Engineer: The target is a HEPN AbiU2-like domain-containing protein from Rhizobium, possibly just one domain of it: MDRKAIDLTLVRKALAKHNDLKELVDAIRKYEAASSVLAELSDVIVALDAIAEIQTNAMARSKFSGSLMVDAVVTYCRATHSKGAARGHIGATKRYTTAQMEKHRRIVDLRDKVFAHQGFPSEEHGLRWLDERAVVKLVGGDGILSFNRTRANYLAAAVEDLRELVAIAAATAKSLSEERGMSVHEVHLKHADDPRVMEAIRASPFDPYDFFGPGQDADEFWDIAHGKRGEILRNSDR

The starting binder is a nanobody: EVQLVESGGGLVQAGGSLRLSCVASGIKLRMITTAWYRQPPGNERDWVATIYRYATVAADSVKGRFTVSRDNAKNTLYLQMNSLEPEDTATYYCWDFFNSIWGQGTLVTVSS

Computed backbone of the complex, before any changes:
Amino acid sequence: MDRKAIDLTLVRKALAKHNDLKELVDAIRKYEAASSVLAELSDVIVALDAIAEIQTNAMARSKFSGSLMVDAVVTYCRATHSKGAARGHIGATKRYTTAQMEKHRRIVDLRDKVFAHQGFPSEEHGLRWLDERAVVKLVGGDGILSFNRTRANYLAAAVEDLRELVAIAAATAKSLSEERGMSVHEVHLKHADDPRVMEAIRASPFDPYDFFGPGQDADEFWDIAHGKRGEILRNSDR
Amino acid sequence: EVQLVESGGGLVQAGGSLRLSCVASGIKLRMITTAWYRQPPGNERDWVATIYRYATVAADSVKGRFTVSRDNAKNTLYLQMNSLEPEDTATYYCWDFFNSIWGQGTLVTVSS
């Protein structure tokens, strides 16, 4: 089978110095942005499922729920709210209702005021996330000083809101990814005979075994349905 | 190859009920998050309900009337639609978040 794959990310980078090819460079960049947001929203889903799965194991719940909550909230906010990211903002929240935007604001506030600070509570969220007290016990004639803390490892309302919000944002990101993918194809056709574009394409082969490493994702790259995001866990001895 | 095939649509009177099915092949639904969306005539797709591995969530407009469920043995996602209203008229799609694929859709028409 005669099969070729082109790394459009490398093509875009090679052509970035050519201002008269900006339309093509921008088309690829916009497709990357929408697709990257969709991938991050899928990561939020994974975190939400992991949070739910470990609730039945007291040890895992105690150790990991807080970290998974932070990951879900931070990743969601990066996908939907962050400005100034190199990727660019895609408007993933544009289909939110007024009520859903209020839920979104509360998630962003949770990121900003509770998770981004070292556990310092805010009145809206933080009093339930972390509470710390210095306490002295008076026993006999003696005082015993201790430091006591409680921390929520699971914020049910935030998880419920994220499940709703991610579903809507992911559909928006998917629609944009599809639209922008068609635009890359159309714009590429306008420049197909430009020698600089032809050379960038020739110089930018995509090798699935180099990119994914040996394994199922590389083996399945050529399947028609391949294009889902895979997570590849590499050994730490690298 | 991963595929999603919707069925169960049709014409139904307002106040009636209908159950939609989405049969998956090439992937196990118990291991992934899937959802129902609908596209009313001449409009964009709207989210209806999502089934996560351990929870479900539904849009406010269908809460209490629609229930999403999964039969792991049949690898099938269901949408039970009760108390149907003309505003529920749409083509209904199932969605697989991890493979980013839609099914072909099944048309539901709710008459007055």
């Amino acid at each position: 089978m005669d099969r070729k794959a082109i790394d459009l990310t490398l093509v875009r980078k090679a052509l970035a110095k050519h201002n008269d090819l900006k339309e093509l460079v921008d088309a690829i960049r916009k497709y990357e942005a929408a697709s990257s947001v969709l991938a991050e929203l899928s990561d939020v889903i994974v975190a939400l499922d992991a949070i739910a799965e470990i609730q039945t194991n007291a040890m895992a719940r105690s150790k990991f729920s807080g970290s998974l909550m932070v990951d879900a909230v931070v990743t969601y906010c990066r996908a939907t709210h962050s400005k100034g990211a190199a990727r660019g903002h895609i408007g993933a929240t544009k289909r939110y209702t007024t009520a859903q935007m209020e839920k979104h604001r509360r998630i962003v506030d949770l990121r900003d005021k509770v998770f981004a600070h070292q556990g310092f509570p805010s009145e809206e969220h933080g009093l339930r996330w972390l509470d710390e007290r210095a306490v002295v016990k008076l026993v006999g004639g003696d005082g015993i000083l201790s430091f006591n803390r409680t921390r929520a490892n699971y914020l049910a309302a935030a998880v419920e809101d994220l499940r709703e919000l991610v579903a809507i944002a992911a559909a928006t990101a998917k629609s944009l990814s599809e639209e922008r993918g068609m635009s890359v194809h159309e714009v590429h056709l306008k420049h197909a005979d430009d020698p600089r574009v032809m050379e960038a394409i020739r110089a930018s082969p995509f090798d699935p075994y180099d990119f994914f490493g040996p394994g199922q994702d590389a083996d399945e790259f050529w399947d028609i349905a391949h294009g889902k995001r895979g997570e590849i866990l590499r050994n730490s001895d690298r | 190859e991963v595929q999603l095939v919707e069925s169960g649509g049709g014409l139904v009177q307002a106040g009636g009920s209908l159950r939609l099915s989405c049969v998956a092949s090439g992937i196990k639904l118990r291991m992934i998050t899937t959802a129902w969306y609908r596209q009313p005539p001449g409009n964009e797709r709207d989210w209806v309900a999502t089934i996560y591995r351990y929870a479900t969530v539904a849009a406010d407009s269908v809460k209490g009337r629609f229930t999403v469920s999964r039969d792991n043995a049949k690898n099938t996602l269901y949408l039970q639609m009760n108390s149907l209203e003309p505003e529920d008229t749409a083509t209904y799609y199932c969605w697989d978040f991890f493979n980013s694929i839609w099914g072909q859709g099944t048309l539901v028409t709710v008459s007055s």

How does it sit?

Analyst: Mostly against helices. The structures and binding effects here are all computed, with no experimental test, and numbering is sequential along each chain.

The binder's T33, in CDR1, hydrogen-bonds to the target's D49. Its CDR2 covers the target's D49, E53 and R163, while CDR3 reaches I45, A167 and K174. The framework contributes too: Y37 and W47 lie around the target's A167, and E44 and D46 form salt bridges with the target's loop residue R95.

Engineer: What happens to affinity when Y52W is introduced into CDR2?

Analyst: Predicted affinity falls sharply. The tyrosine packs against the target's I45, D49 and R163 and hydrogen-bonds to the R163 backbone. Tryptophan is larger and lacks the hydroxyl, which may be awkward in this setting, but the variant has no reliable pose to confirm that.

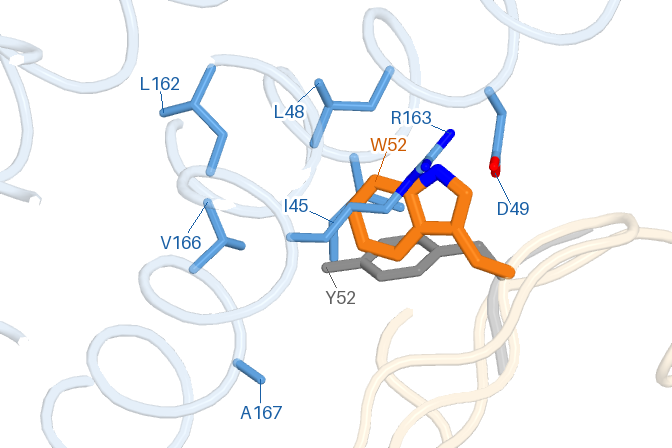
Y52W overlaid on the parent's pose near the target's I45, D49 and R163, with the old side chain gray, the new one orange and target residues blue. These views use one predicted model apiece and draw its polar contacts as dashes; the discussion ignores those that don't recur across predictions.

Engineer: Does A55V, also in CDR2, leave affinity intact?

Analyst: No, computed affinity drops steeply, and the binder's placement becomes uncertain. The alanine rests against the target's R163, where there may be too little room for a branched valine.

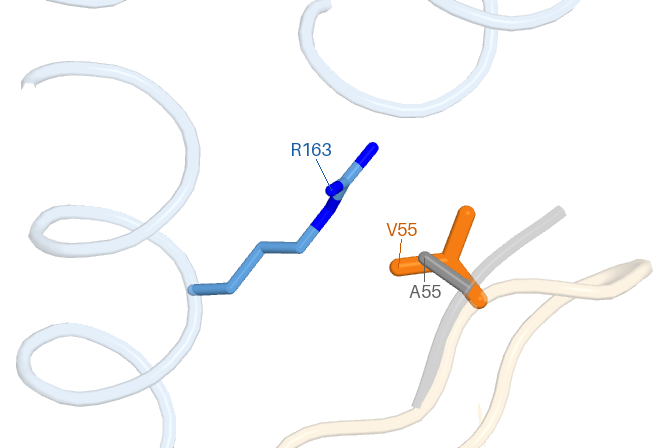
A55V overlaid on the parent's pose beside the target's R163.

Engineer: If we swap in F98M in CDR3, does the binder hold on any differently?

Analyst: Yes, it is predicted to lose some hold. The phenylalanine only grazes the target's S42 and R229, and the methionine variant has no dependable pose, so the contacts leave this unexplained.

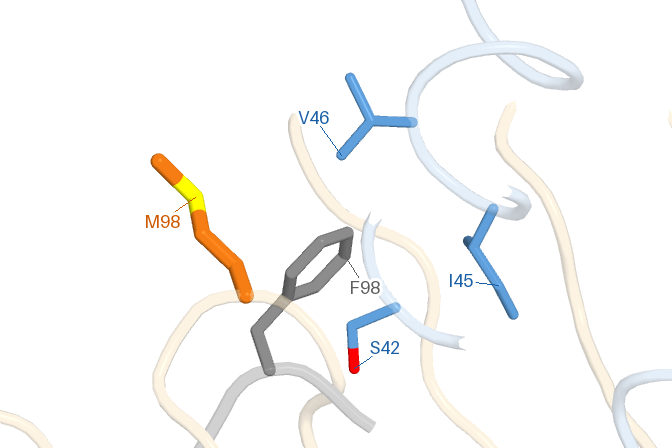
F98M with the target's S42, I45 and V46.

Engineer: What happens with V57Q in CDR2 plus S100F and I101F in CDR3?

Analyst: Predicted affinity rises. V57 packs on the target's R163 and E164, whereas glutamine's amide hydrogen-bonds to the backbone of E160 and E164. F100 keeps the serine's backbone bond to the target's K174 and adds packing on L38 and R229. F101 meets the target's H226, where isoleucine has no steady contact. The rings plausibly cover more surface, though no single mutation can take the credit. This becomes the parent sequence.

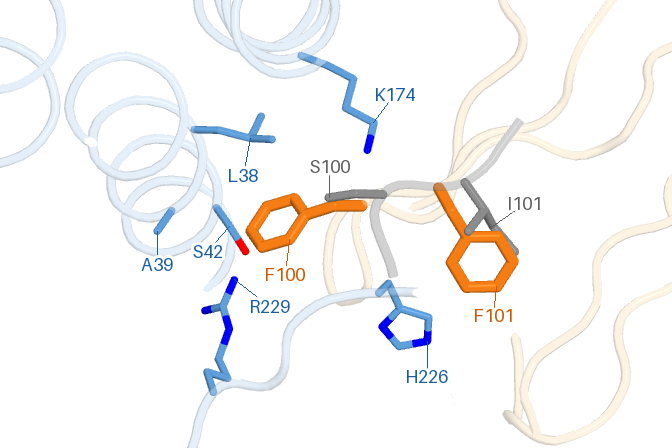
S100F and I101F with the target's L38, K174, H226 and R229.

Engineer: Does I32R in CDR1 leave affinity intact?

Analyst: Modeled affinity actually increases. The isoleucine has no lasting contact, and the arginine just brushes the target's D49. The binder's Y52 also gains a hydrogen bond to the target's E53. A positive charge may suit this acidic patch even without a salt bridge. R32 is carried forward.

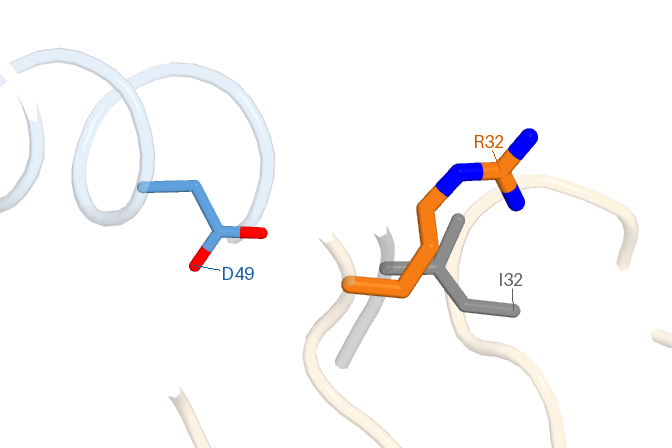
I32R beside the target's D49.

Engineer: If we swap in R32K and T33F in CDR1, with W95Y in CDR3, does the hold change?

Analyst: Yes, the predicted hold is far weaker, with no trustworthy pose. Lysine keeps the charge at 32. Phenylalanine, however, cannot supply the hydroxyl of T33, which packs on the target's I45 and bonds to D49 and R163. Tyrosine also offers a smaller ring than the binder's W95 for packing on the target's K174. Their effects cannot be separated.

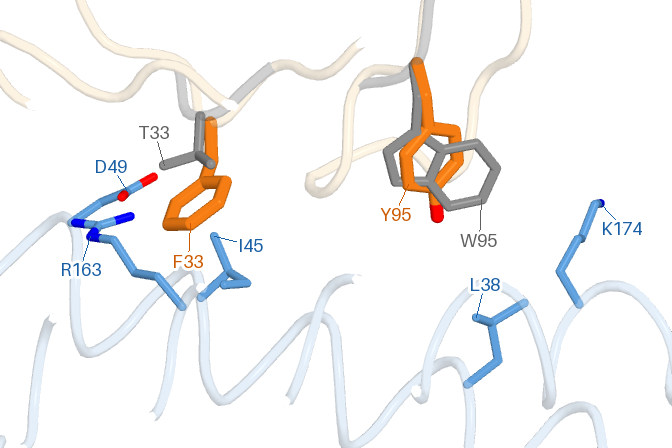
T33F and W95Y overlaid on the parent's pose near the target's I45, D49, R163 and K174.

Engineer: What happens with T33K alone?

Analyst: Expected affinity falls a long way, and the pose is again unresolved. Lysine could in principle pair with the target's D49, but it would bring a long, positive chain close to the target's R163. Compact, neutral threonine probably fits between them better.

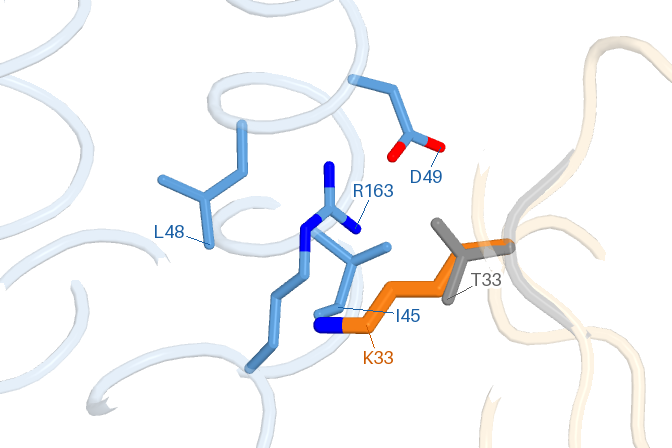
T33K overlaid on the parent's pose among the target's I45, D49 and R163.

Engineer: Do R53H and Q57Y in CDR2, with F101L in CDR3, leave affinity intact?

Analyst: No, predicted affinity drops heavily, and no convincing pose emerges. The mutations remove an arginine skimming the target's A52 and E53, the amide bonded to its E160 and E164 backbone, and the ring against its H226. Any of these could matter.

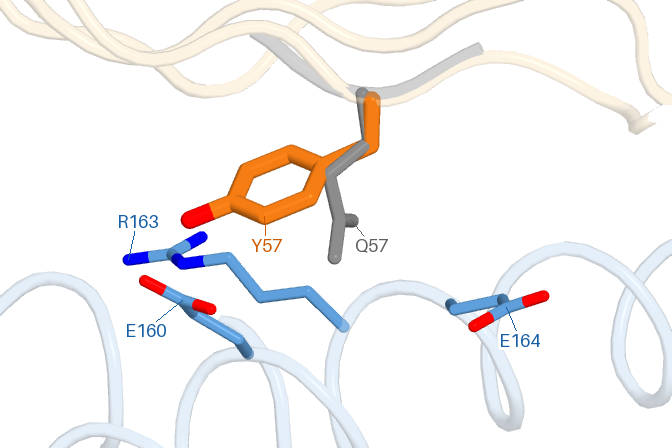
Q57Y overlaid on the parent's pose near the target's E160, R163 and E164.

Engineer: If we swap in F97H, F98N and F100Y, does CDR3 hold on differently?

Analyst: Yes, the modeled binder loses much of its hold and has no clear placement. In the parent sequence, F97 packs on the target's I45 and A167, F98 on V46 and R229, and F100 on L38, A39, S42 and R229. All three become more polar, which may suit this largely hydrophobic surface poorly, but the individual costs are unknown.

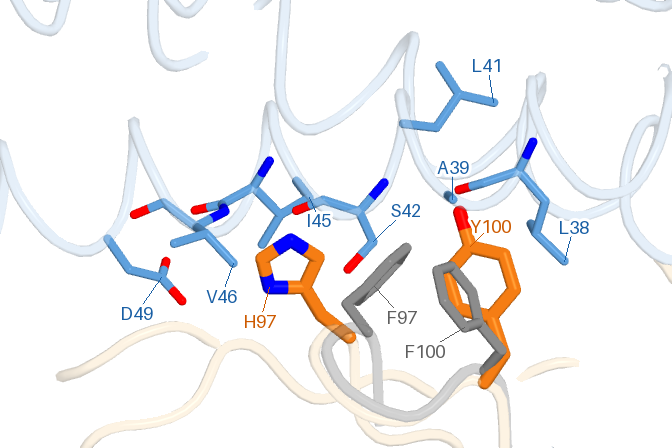
F97H and F100Y overlaid on the parent's pose near the target's L38, A39, S42 and I45.

Engineer: What happens when T33A, Q57V and F100L come together?

Analyst: Computed affinity falls sharply, leaving the pose in doubt. Alanine and valine cannot make the side-chain hydrogen bonds available to threonine and glutamine, and leucine offers less surface to the target's L38 and A39. Valine at 57 is compatible with the starting pose, so that reversal may not be the whole story.

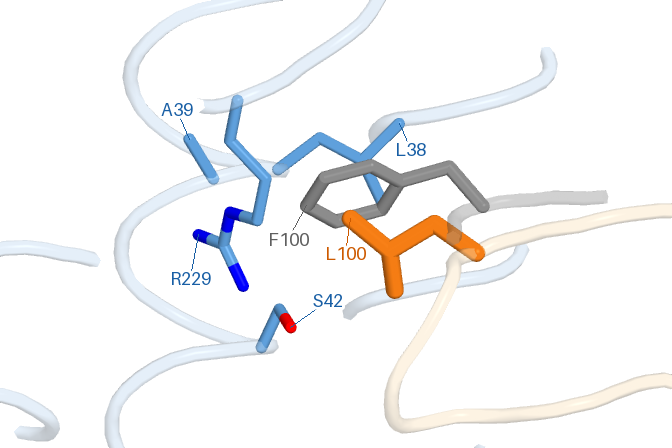
F100L overlaid on the parent's pose with the target's L38, A39, S42 and R229.

Engineer: Does Y52Q leave affinity intact?

Analyst: No, predicted affinity drops. Here the tyrosine packs on the target's D49, A52 and R163 and hydrogen-bonds to E53 and the D49 backbone. Glutamine packs on and bonds to R163 alone, which suggests that a flexible amide is a poor substitute for a broad ring.

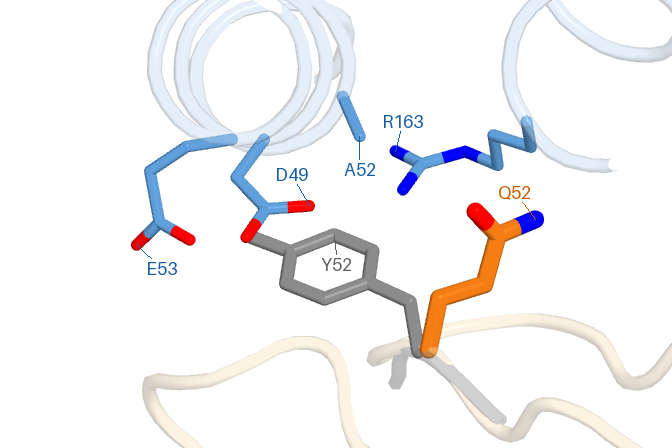
Y52Q with the target's D49, A52, E53 and R163.

Engineer: If we swap in F98R, does the binder hold on any differently?

Analyst: Yes, it is predicted to hold on better. Arginine keeps the packing on the target's V46 and gives up R229, while the binder's F97 gains contact with the target's V166 and A170. Methionine's earlier result argues against flexibility alone as the reason; better seating of F97 may contribute. R98 joins the parent sequence.

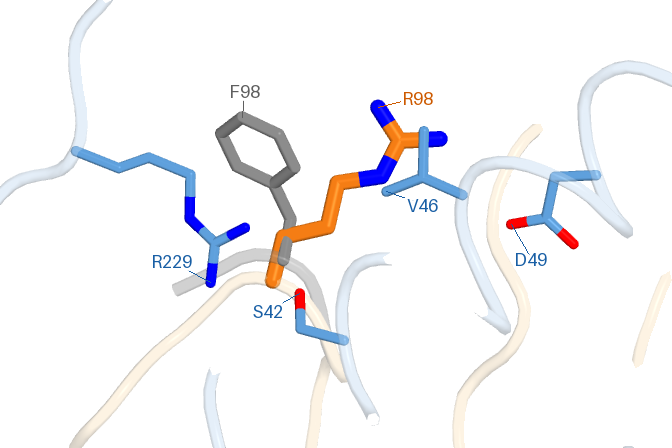
F98R with the target's S42, V46, D49 and R229.

Engineer: What happens when T50V is introduced into CDR2?

Analyst: Modeled affinity falls. Threonine lightly touches the target's A167, and valine, similar in shape but lacking the hydroxyl, makes no steady contact. The binder's E44 stops packing on the target's R95, while its F101 picks up the target's G230. The binder may shift a little, but the contacts give no clear cause.

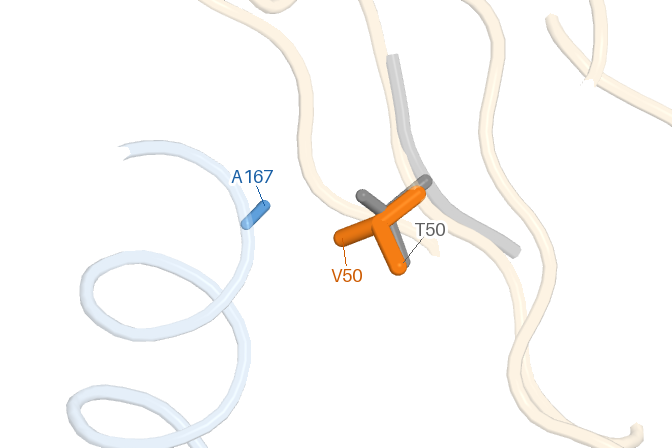
T50V beside the target's A167.

Engineer: Does Y52W leave affinity intact in the current parent sequence?

Analyst: Predicted affinity actually increases, so W52 is kept. The tyrosine now packs only on the target's R163, and so does tryptophan, whose wider ring may cover the arginine better. The binder's Q57 gains a bond to the target's E164 backbone, while T33 loses a backbone bond to D49 and F97 loses A170. This same mutation is strongly unfavorable in the starting design, so its effect appears to depend on the other mutations.

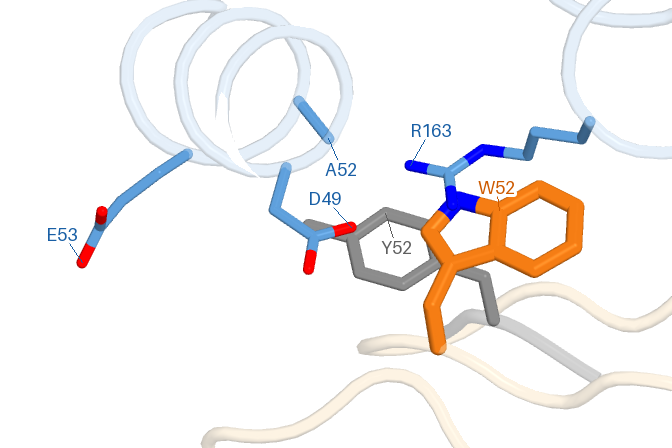
Y52W with the target's D49, A52, E53 and R163.

Engineer: Which design is best overall?

Analyst: That last variant, carrying I32R, Y52W, V57Q, F98R, S100F and I101F. It is predicted to bind far better than the start, with a confidently modeled interface.

Its sequence is: EVQLVESGGGLVQAGGSLRLSCVASGIKLRMRTTAWYRQPPGNERDWVATIWRYATQAADSVKGRFTVSRDNAKNTLYLQMNSLEPEDTATYYCWDFRNFFWGQGTLVTVSS

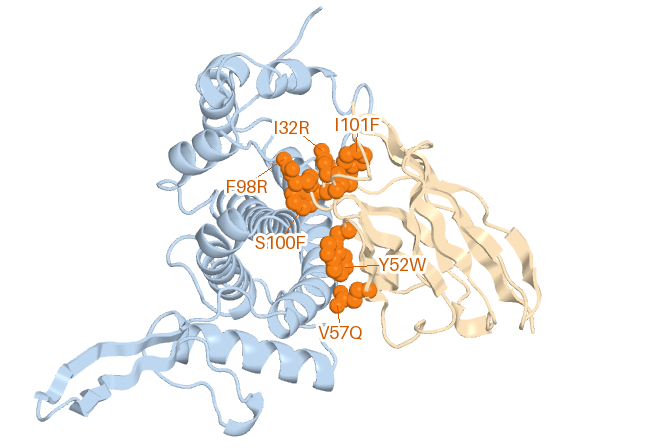
The final complex, target pale blue and binder pale orange, with side chains that differ from the start as orange spheres.

Engineer: So what does this target want from a binder?

Analyst: The predictions favor aromatic packing along its helices: the binder's F97 on I45 and A167, F100 on L38, A39 and S42, and W95 on L38 and K174. Polar anchors accompany this, with the binder's T33 bonding to D49 and R163, and Q57 to the E160 and E164 backbone. Support for Q57, F100 and the aromatics at 95 and 97 comes only from contacts and grouped mutations. In the framework, Y37 and W47 cover the target's A167, and D46 pairs with its R95.

They also favor arginine at binder positions 32 and 98, and a ring at 52 against the target's R163, with tryptophan preferred only in the later background. They disfavor lysine at 33, valine at 50 or 55, glutamine at 52, methionine at 98, and making the CDR3 phenylalanines more polar all at once.